Mutating a nanobody against an archaeal TusA family protein

The target is a sulfurtransferase TusA family protein from Archaea.

Target sequence: MSSNEVSTKVTHHLDVLGFYCPVPLHEMKKGLEQLKSGDVMQVIADDPETLHDIPMYLGRTDHILHDLINSSGEFTFIIEVSK

Starting nanobody (VHH), numbered sequentially along the chain: QVQLVESGGGPVEAGGSLRLSCAASGRTFDDYNMAWFRQAPGKEREFLSVLWPSVDTASIADSVKGRFTMSRDPAKITVYLQMNGLKPEDTAVYYCAAVRRGRGIRPGKAYSYDDWGQGTQVTVSS

In silico complex, binder last:
Amino acid sequence: MSSNEVSTKVTHHLDVLGFYCPVPLHEMKKGLEQLKSGDVMQVIADDPETLHDIPMYLGRTDHILHDLINSSGEFTFIIEVSK
Amino acid sequence: QVQLVESGGGPVEAGGSLRLSCAASGRTFDDYNMAWFRQAPGKEREFLSVLWPSVDTASIADSVKGRFTMSRDPAKITVYLQMNGLKPEDTAVYYCAAVRRGRGIRPGKAYSYDDWGQGTQVTVSS
């Protein structure tokens, strides 16, 4: 009960650790274009600019940001494709 | 749900600065994504900023980046919007909003946020 698990299962992964703006955003856009509504992409990044760029881009789309997690400077974005 | 009360609005001359505050009832900032929106007369609500508690960092809309910053006071359940270089087009009612962390949201869309304050008026004169 303490973990009422969101039934969001990650179906695809994108690892952009070590890359800087604009590469993480560009790769995320490319990945999202190839996916179908309902697919869930996990993006892992460590460029601090992604904390601005990714949510702002997603806010211009119908995609859904389910979570943004920080693990020792590695940021995880859980994104559901919605087209 | 959380109750939100904005303050700090008022008249200001162009080029001036204001700091808005949003007090949240309750004890847990880390449970909510908190955001600022504004609504100018005759326009739809415009997203300004959202603070992500997991990274203690805000995303800022491009239209105000460089002039507006969002922050929080970790000792209080309060978020702030610092507004510098104010222009007449910044005249609007400014709203604080919140949604529980872990809910899927579209960050720049007002409908993603569940709790709203009553708003505080900012009026920028030439």

All structures and binding effects here are computed estimates, which experiments would have to confirm.

1. Problem: In the nanobody's CDR3 loop, I105 forms a backbone-to-backbone hydrogen bond with target L65. How does I105W compare with the starting design, our first reference? Solution: The modelled interaction gets much weaker, and the variant has no reliable placement on the target. Backbone pairing holds two chains close together, which probably leaves too little room for tryptophan's double ring.

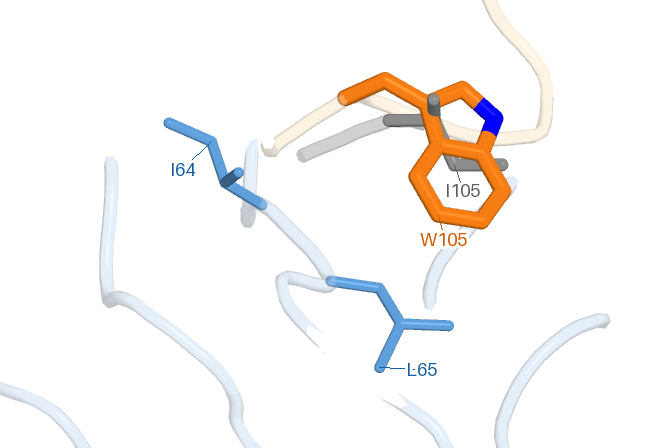
I105W, with the old side chain in gray, the new one in orange, and target I64 and L65 in blue. Each close-up shows one of several predicted models, with close polar atoms joined by dashes; only those that persist from model to model count as bonds in the text.

2. Problem: Next door, binder G104 just brushes target I64, L65 and H66. What happens when G104N gives it a side chain? Solution: Predicted affinity falls sharply, and the model settles on no clear binding arrangement. Glycine fits tight spaces and adopts backbone angles that other residues resist, and either property may matter here.

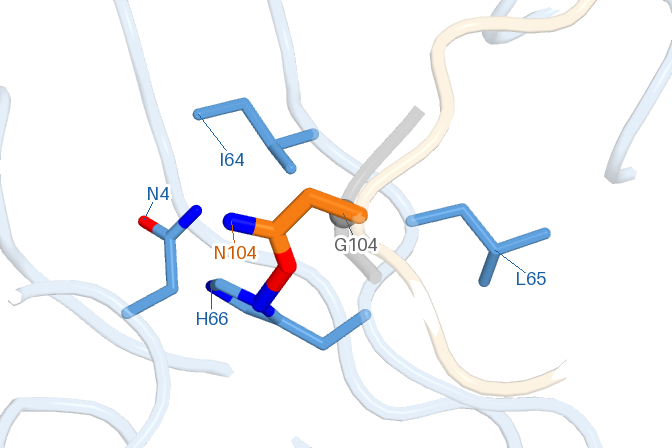
G104N with target N4, I64, L65 and H66.

3. Problem: Y111, also in CDR3, has no consistent contact with the target. Does trading its aromatic ring for a small acid, Y111D, matter? Solution: The variant scores above the starting design and becomes the reference. D111 makes no steady contact either, so the contacts do not explain the gain. An effect on the loop's own shape is one possibility.

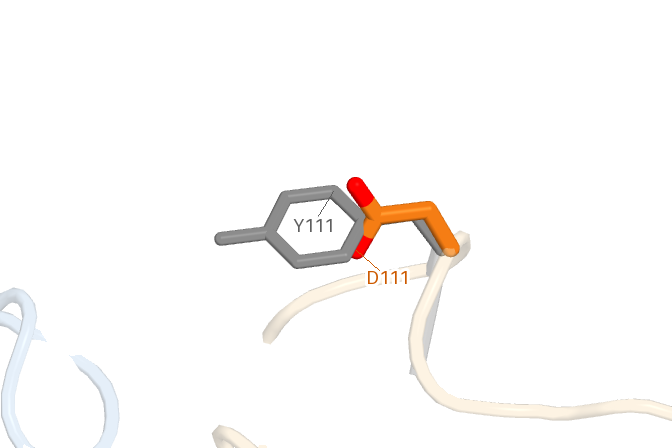
Y111D, with no target residue near enough to be drawn.

4. Problem: In this reference, binder R106 lies against target D62 and forms a salt bridge with it. What does R106P do? Solution: The mutation is predicted to be harmful and is dropped. The variant's position on the target is uncertain. Proline removes the positive charge and constrains the backbone right beside the hydrogen bond made by binder I105, and either change could be responsible.

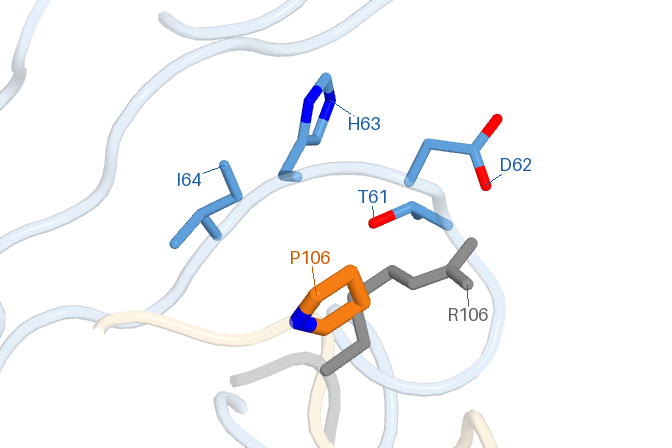
R106P beside target T61, D62, H63 and I64.

5. Problem: Binder I105 pairs with the backbone of target L65, while binder P107 rests on P55 in a target helix. How do I105V and P107G fare together? Solution: The modelled interface deteriorates badly, leaving no dependable picture of the complex. Both mutations remove nonpolar surface, and glycine may also loosen the loop, but their effects cannot be separated.

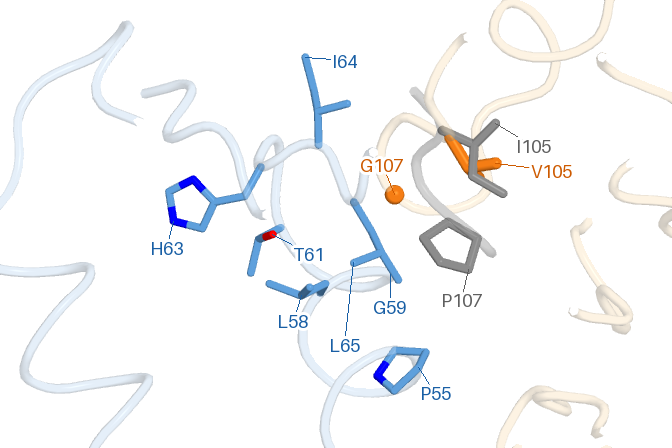
I105V and P107G with target P55, L58, G59, T61, H63, I64 and L65.

6. Problem: Over in CDR2, V55 nestles among target L51, L68, N70 and F75, where helix meets strands. What is the effect of V55Y? Solution: This variant scores far below the reference and cannot be placed with confidence. Valine appears to fit a compact, mostly hydrophobic patch, for which tyrosine's ring and polar tip are probably too large.

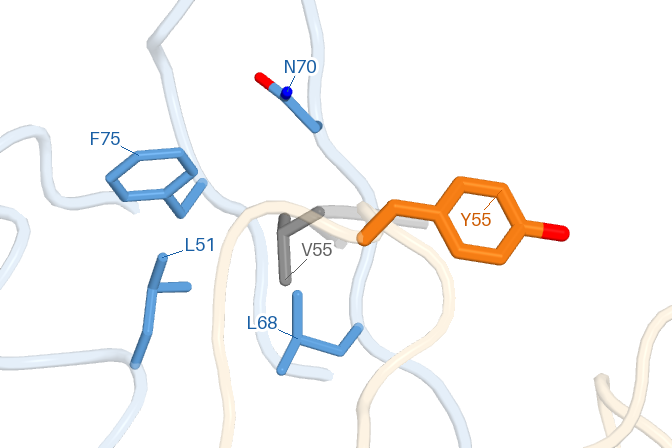
V55Y, laid onto the earlier design's pose, with target L51, L68, N70 and F75.

7. Problem: Binder P107 sits against target P55. What follows from P107L alone? Solution: Predicted affinity rises, and the mutation joins Y111D in the reference. L107 still contacts target P55, and binder G102 gains a backbone-to-backbone hydrogen bond with target H66. Meanwhile, binder F47 leaves target M56, and binder S59 and K65 lose their hydrogen bonds to the target's L51 backbone and H52, respectively. Leucine may suit the nonpolar helix surface while freeing the loop to settle differently.

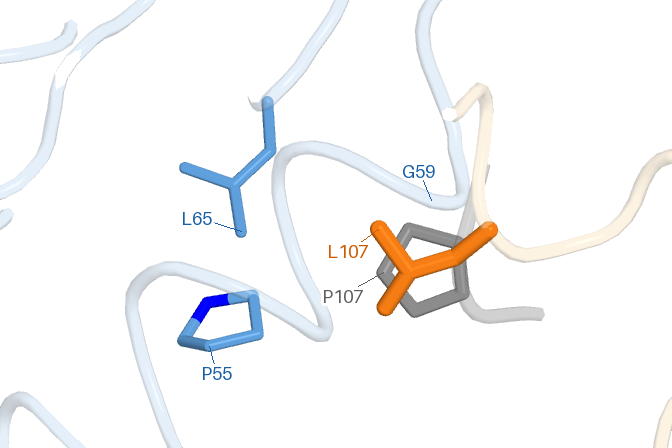
P107L with target P55, G59 and L65.

8. Problem: Binder G104 still only grazes target I64, L65 and H66. How does the longer amide of G104Q behave? Solution: It is predicted to be very harmful, and no trustworthy bound structure emerges. With asparagine and glutamine giving the same result, the likely explanation is that the loop needs glycine's small size or backbone freedom here.

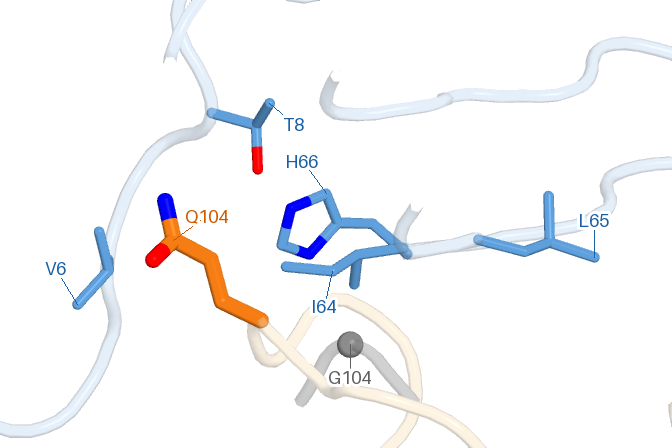
G104Q with target V6, T8, I64, L65 and H66.

9. Problem: S59 in CDR2 lightly touches target L51, P55 and M56, and G102 in CDR3 bonds to the backbone of target H66. What comes of S59L with G102E? Solution: The modelled interaction gets far weaker. Binder L59 now presses on target H52, P55 and M56, and the nanobody's framework gains contacts with that helix. However, E102 loses the backbone bond and only skims target V6 and H66, while binder V55 comes away from target L51 and F75. The new contacts may cost more valuable ones, though neither mutation can be singled out.

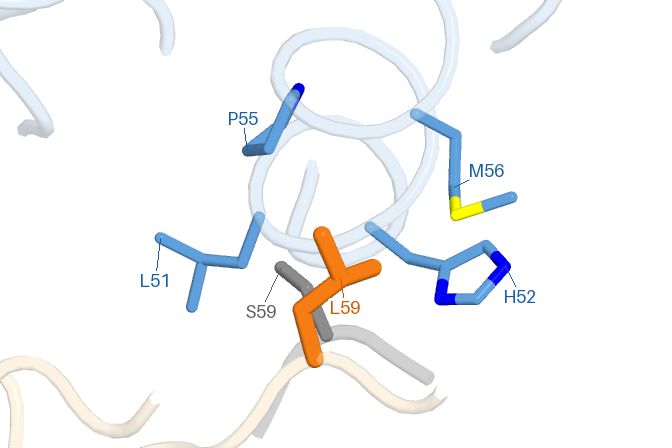
S59L with target L51, H52, P55 and M56.

10. Problem: Binder R101 forms a salt bridge with D67 on a target strand. What happens when R101V removes the charge? Solution: The mutation is predicted to be harmless but no improvement, so the reference keeps arginine. V101 hardly reaches target D67, and binder G102 loses its backbone bond, while binder F47, S59 and K65 regain their contacts with the target helix. These changes may offset each other, or the salt bridge may contribute little.

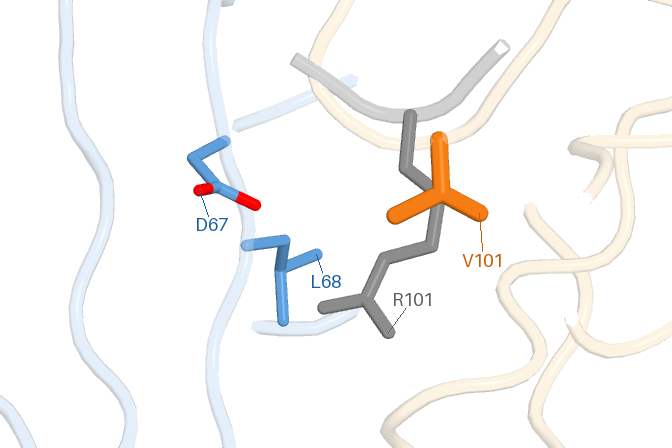
R101V near target D67 and L68.

11. Problem: Starting again from the salt bridge between binder R101 and target D67, what does the aromatic substitution R101Y do? Solution: Predicted affinity falls steeply, and the binding geometry becomes uncertain. Lost charge alone is an unlikely cause, because valine is tolerated. More plausibly, a broad, rigid ring fits poorly where a flexible arginine or a small valine can sit.

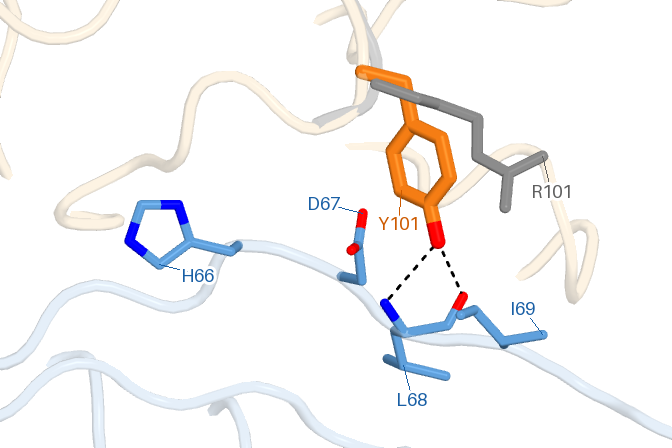
R101Y with target H66, D67, L68 and I69.

12. Problem: Binder R106 now lies against target D62 and I64, with hydrogen bonds to the target's D62 backbone and S82. How does R106P fare with leucine as its neighbour at 107? Solution: The variant scores far below the reference, with no well-defined complex. Proline cannot donate arginine's hydrogen bonds and may distort the loop. Since it does poorly beside either neighbour, having consecutive prolines is unlikely to be the whole explanation for the earlier result.

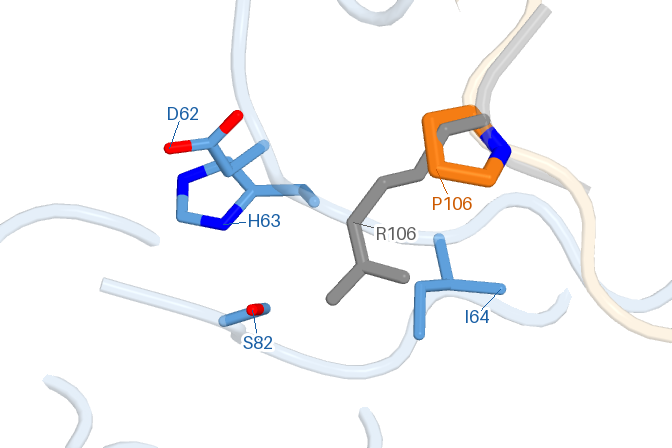
R106P with target D62, H63, I64 and S82.

13. Problem: D31 in CDR1 has no lasting target contact, while R100 in CDR3 forms a salt bridge with target E5. What do D31N and R100E do together? Solution: Predicted affinity stays about the same, and neither mutation is kept. Neither new residue holds a contact with the target. The lost bridge, near the target's N-terminus, may be too exposed to add much, although compensation by D31N cannot be excluded.

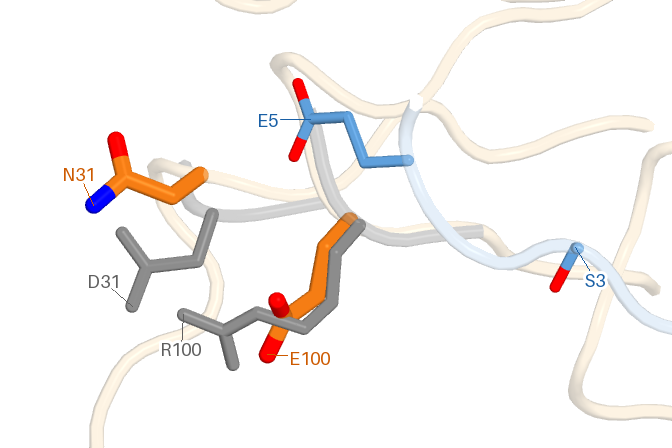
R100E and D31N, with target S3 and E5.

14. Problem: Binder I105 bonds to the backbone of target L65, and binder L107 leans on target P55. How does the combination of I105T and L107F compare? Solution: The modelled interface deteriorates severely. F107 reaches target P55, G59 and L65, but T105 loses the backbone bond and makes only glancing contact with target I64 and L65. The ring may push the loop away, or polar threonine may support the pairing less well than isoleucine.

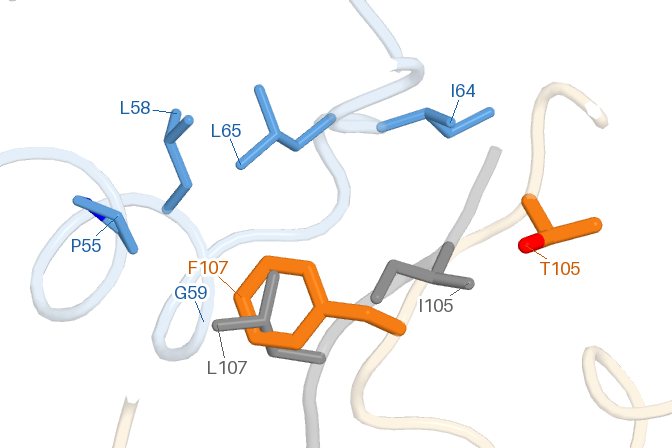
L107F and I105T with target P55, L58, G59, I64 and L65.

15. Problem: P53 in CDR2 makes no regular contact with the target, and binder L107 touches target P55. What is the result of P53V with L107I? Solution: The modelled interaction gets much stronger, making this the new reference. I107 contacts both target P55 and L65, V53 still has no steady contact, and binder G102 gives up its bond to target H66. Isoleucine's branching may fit better between helix and strand, or replacing proline may relax CDR2. The gain belongs to the pair.

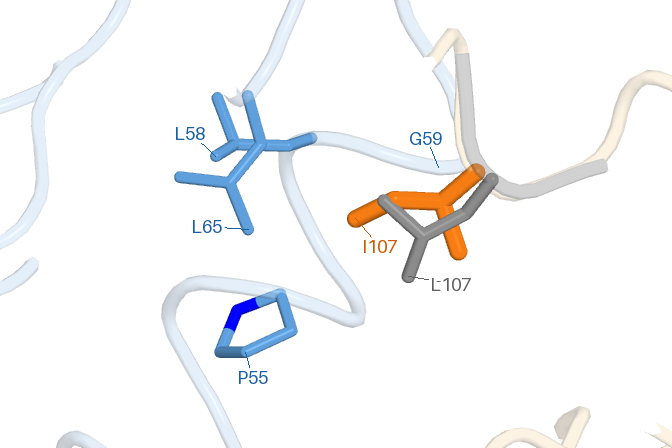
L107I with target P55, L58, G59 and L65.

16. Problem: Binder G102 is now only in faint contact with target H66 and D67. What does the positive charge of G102K change? Solution: The variant scores about level with the reference, which stays as it is. K102 touches the same residues just as lightly and forms no salt bridge with target D67, perhaps because it points mostly into solvent.

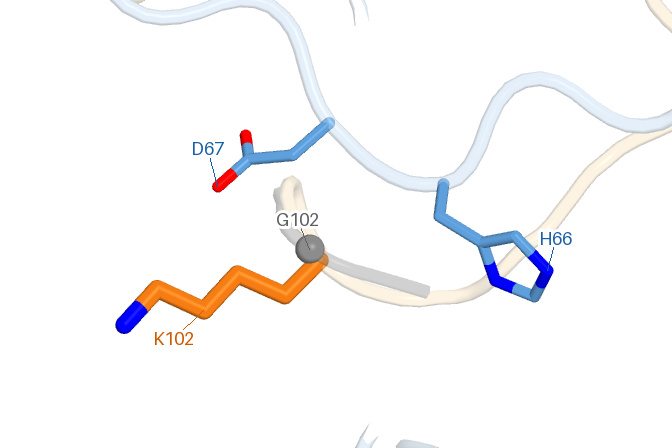
G102K near target H66 and D67.

The best design overall is variant 15, which carries P53V, P107I (by way of leucine) and Y111D. It scores far above the starting design, and its interface is predicted with confidence.

Final sequence: QVQLVESGGGPVEAGGSLRLSCAASGRTFDDYNMAWFRQAPGKEREFLSVLWVSVDTASIADSVKGRFTMSRDPAKITVYLQMNGLKPEDTAVYYCAAVRRGRGIRIGKADSYDDWGQGTQVTVSS

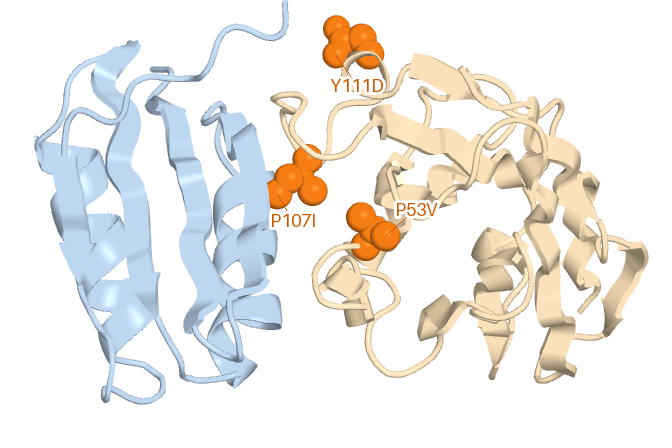
The final complex, with the target in pale blue, the binder in pale orange, and the side chains changed by P53V, P107I and Y111D as orange spheres.

The predictions favor a binder that covers the nonpolar surface between the target's helix and strands while hydrogen bonding to the strand backbone. In CDR2, aromatic W52 covers target P55, L65 and L68, small polar S54 bonds to the backbone of target L68, and compact V55 fits against target L51, N70 and F75. Binder T57 and S59 touch target L51 and M56, respectively, and the binder's framework D62 forms a salt bridge with target R60. Of these binder positions, only 55 is varied alone, so the roles of the others rest mainly on the modelled structure.

In CDR3, the favored pattern is glycine at 104, isoleucine at 105 pairing with the backbone of target L65, arginine at 106 reaching target D62, I64 and S82, and a medium-sized aliphatic residue at 107 against target P55. Positions without steady contacts can matter too, as Y111D suggests, whereas the salt bridges from binder R100 and R101 appear dispensable.

The predictions argue against large aromatic side chains at binder positions 55, 101 and 105, amides at 104, and proline at 106. They also disfavor combinations that add contact with the helix while loosening binder V55 or breaking the backbone bond to target L65.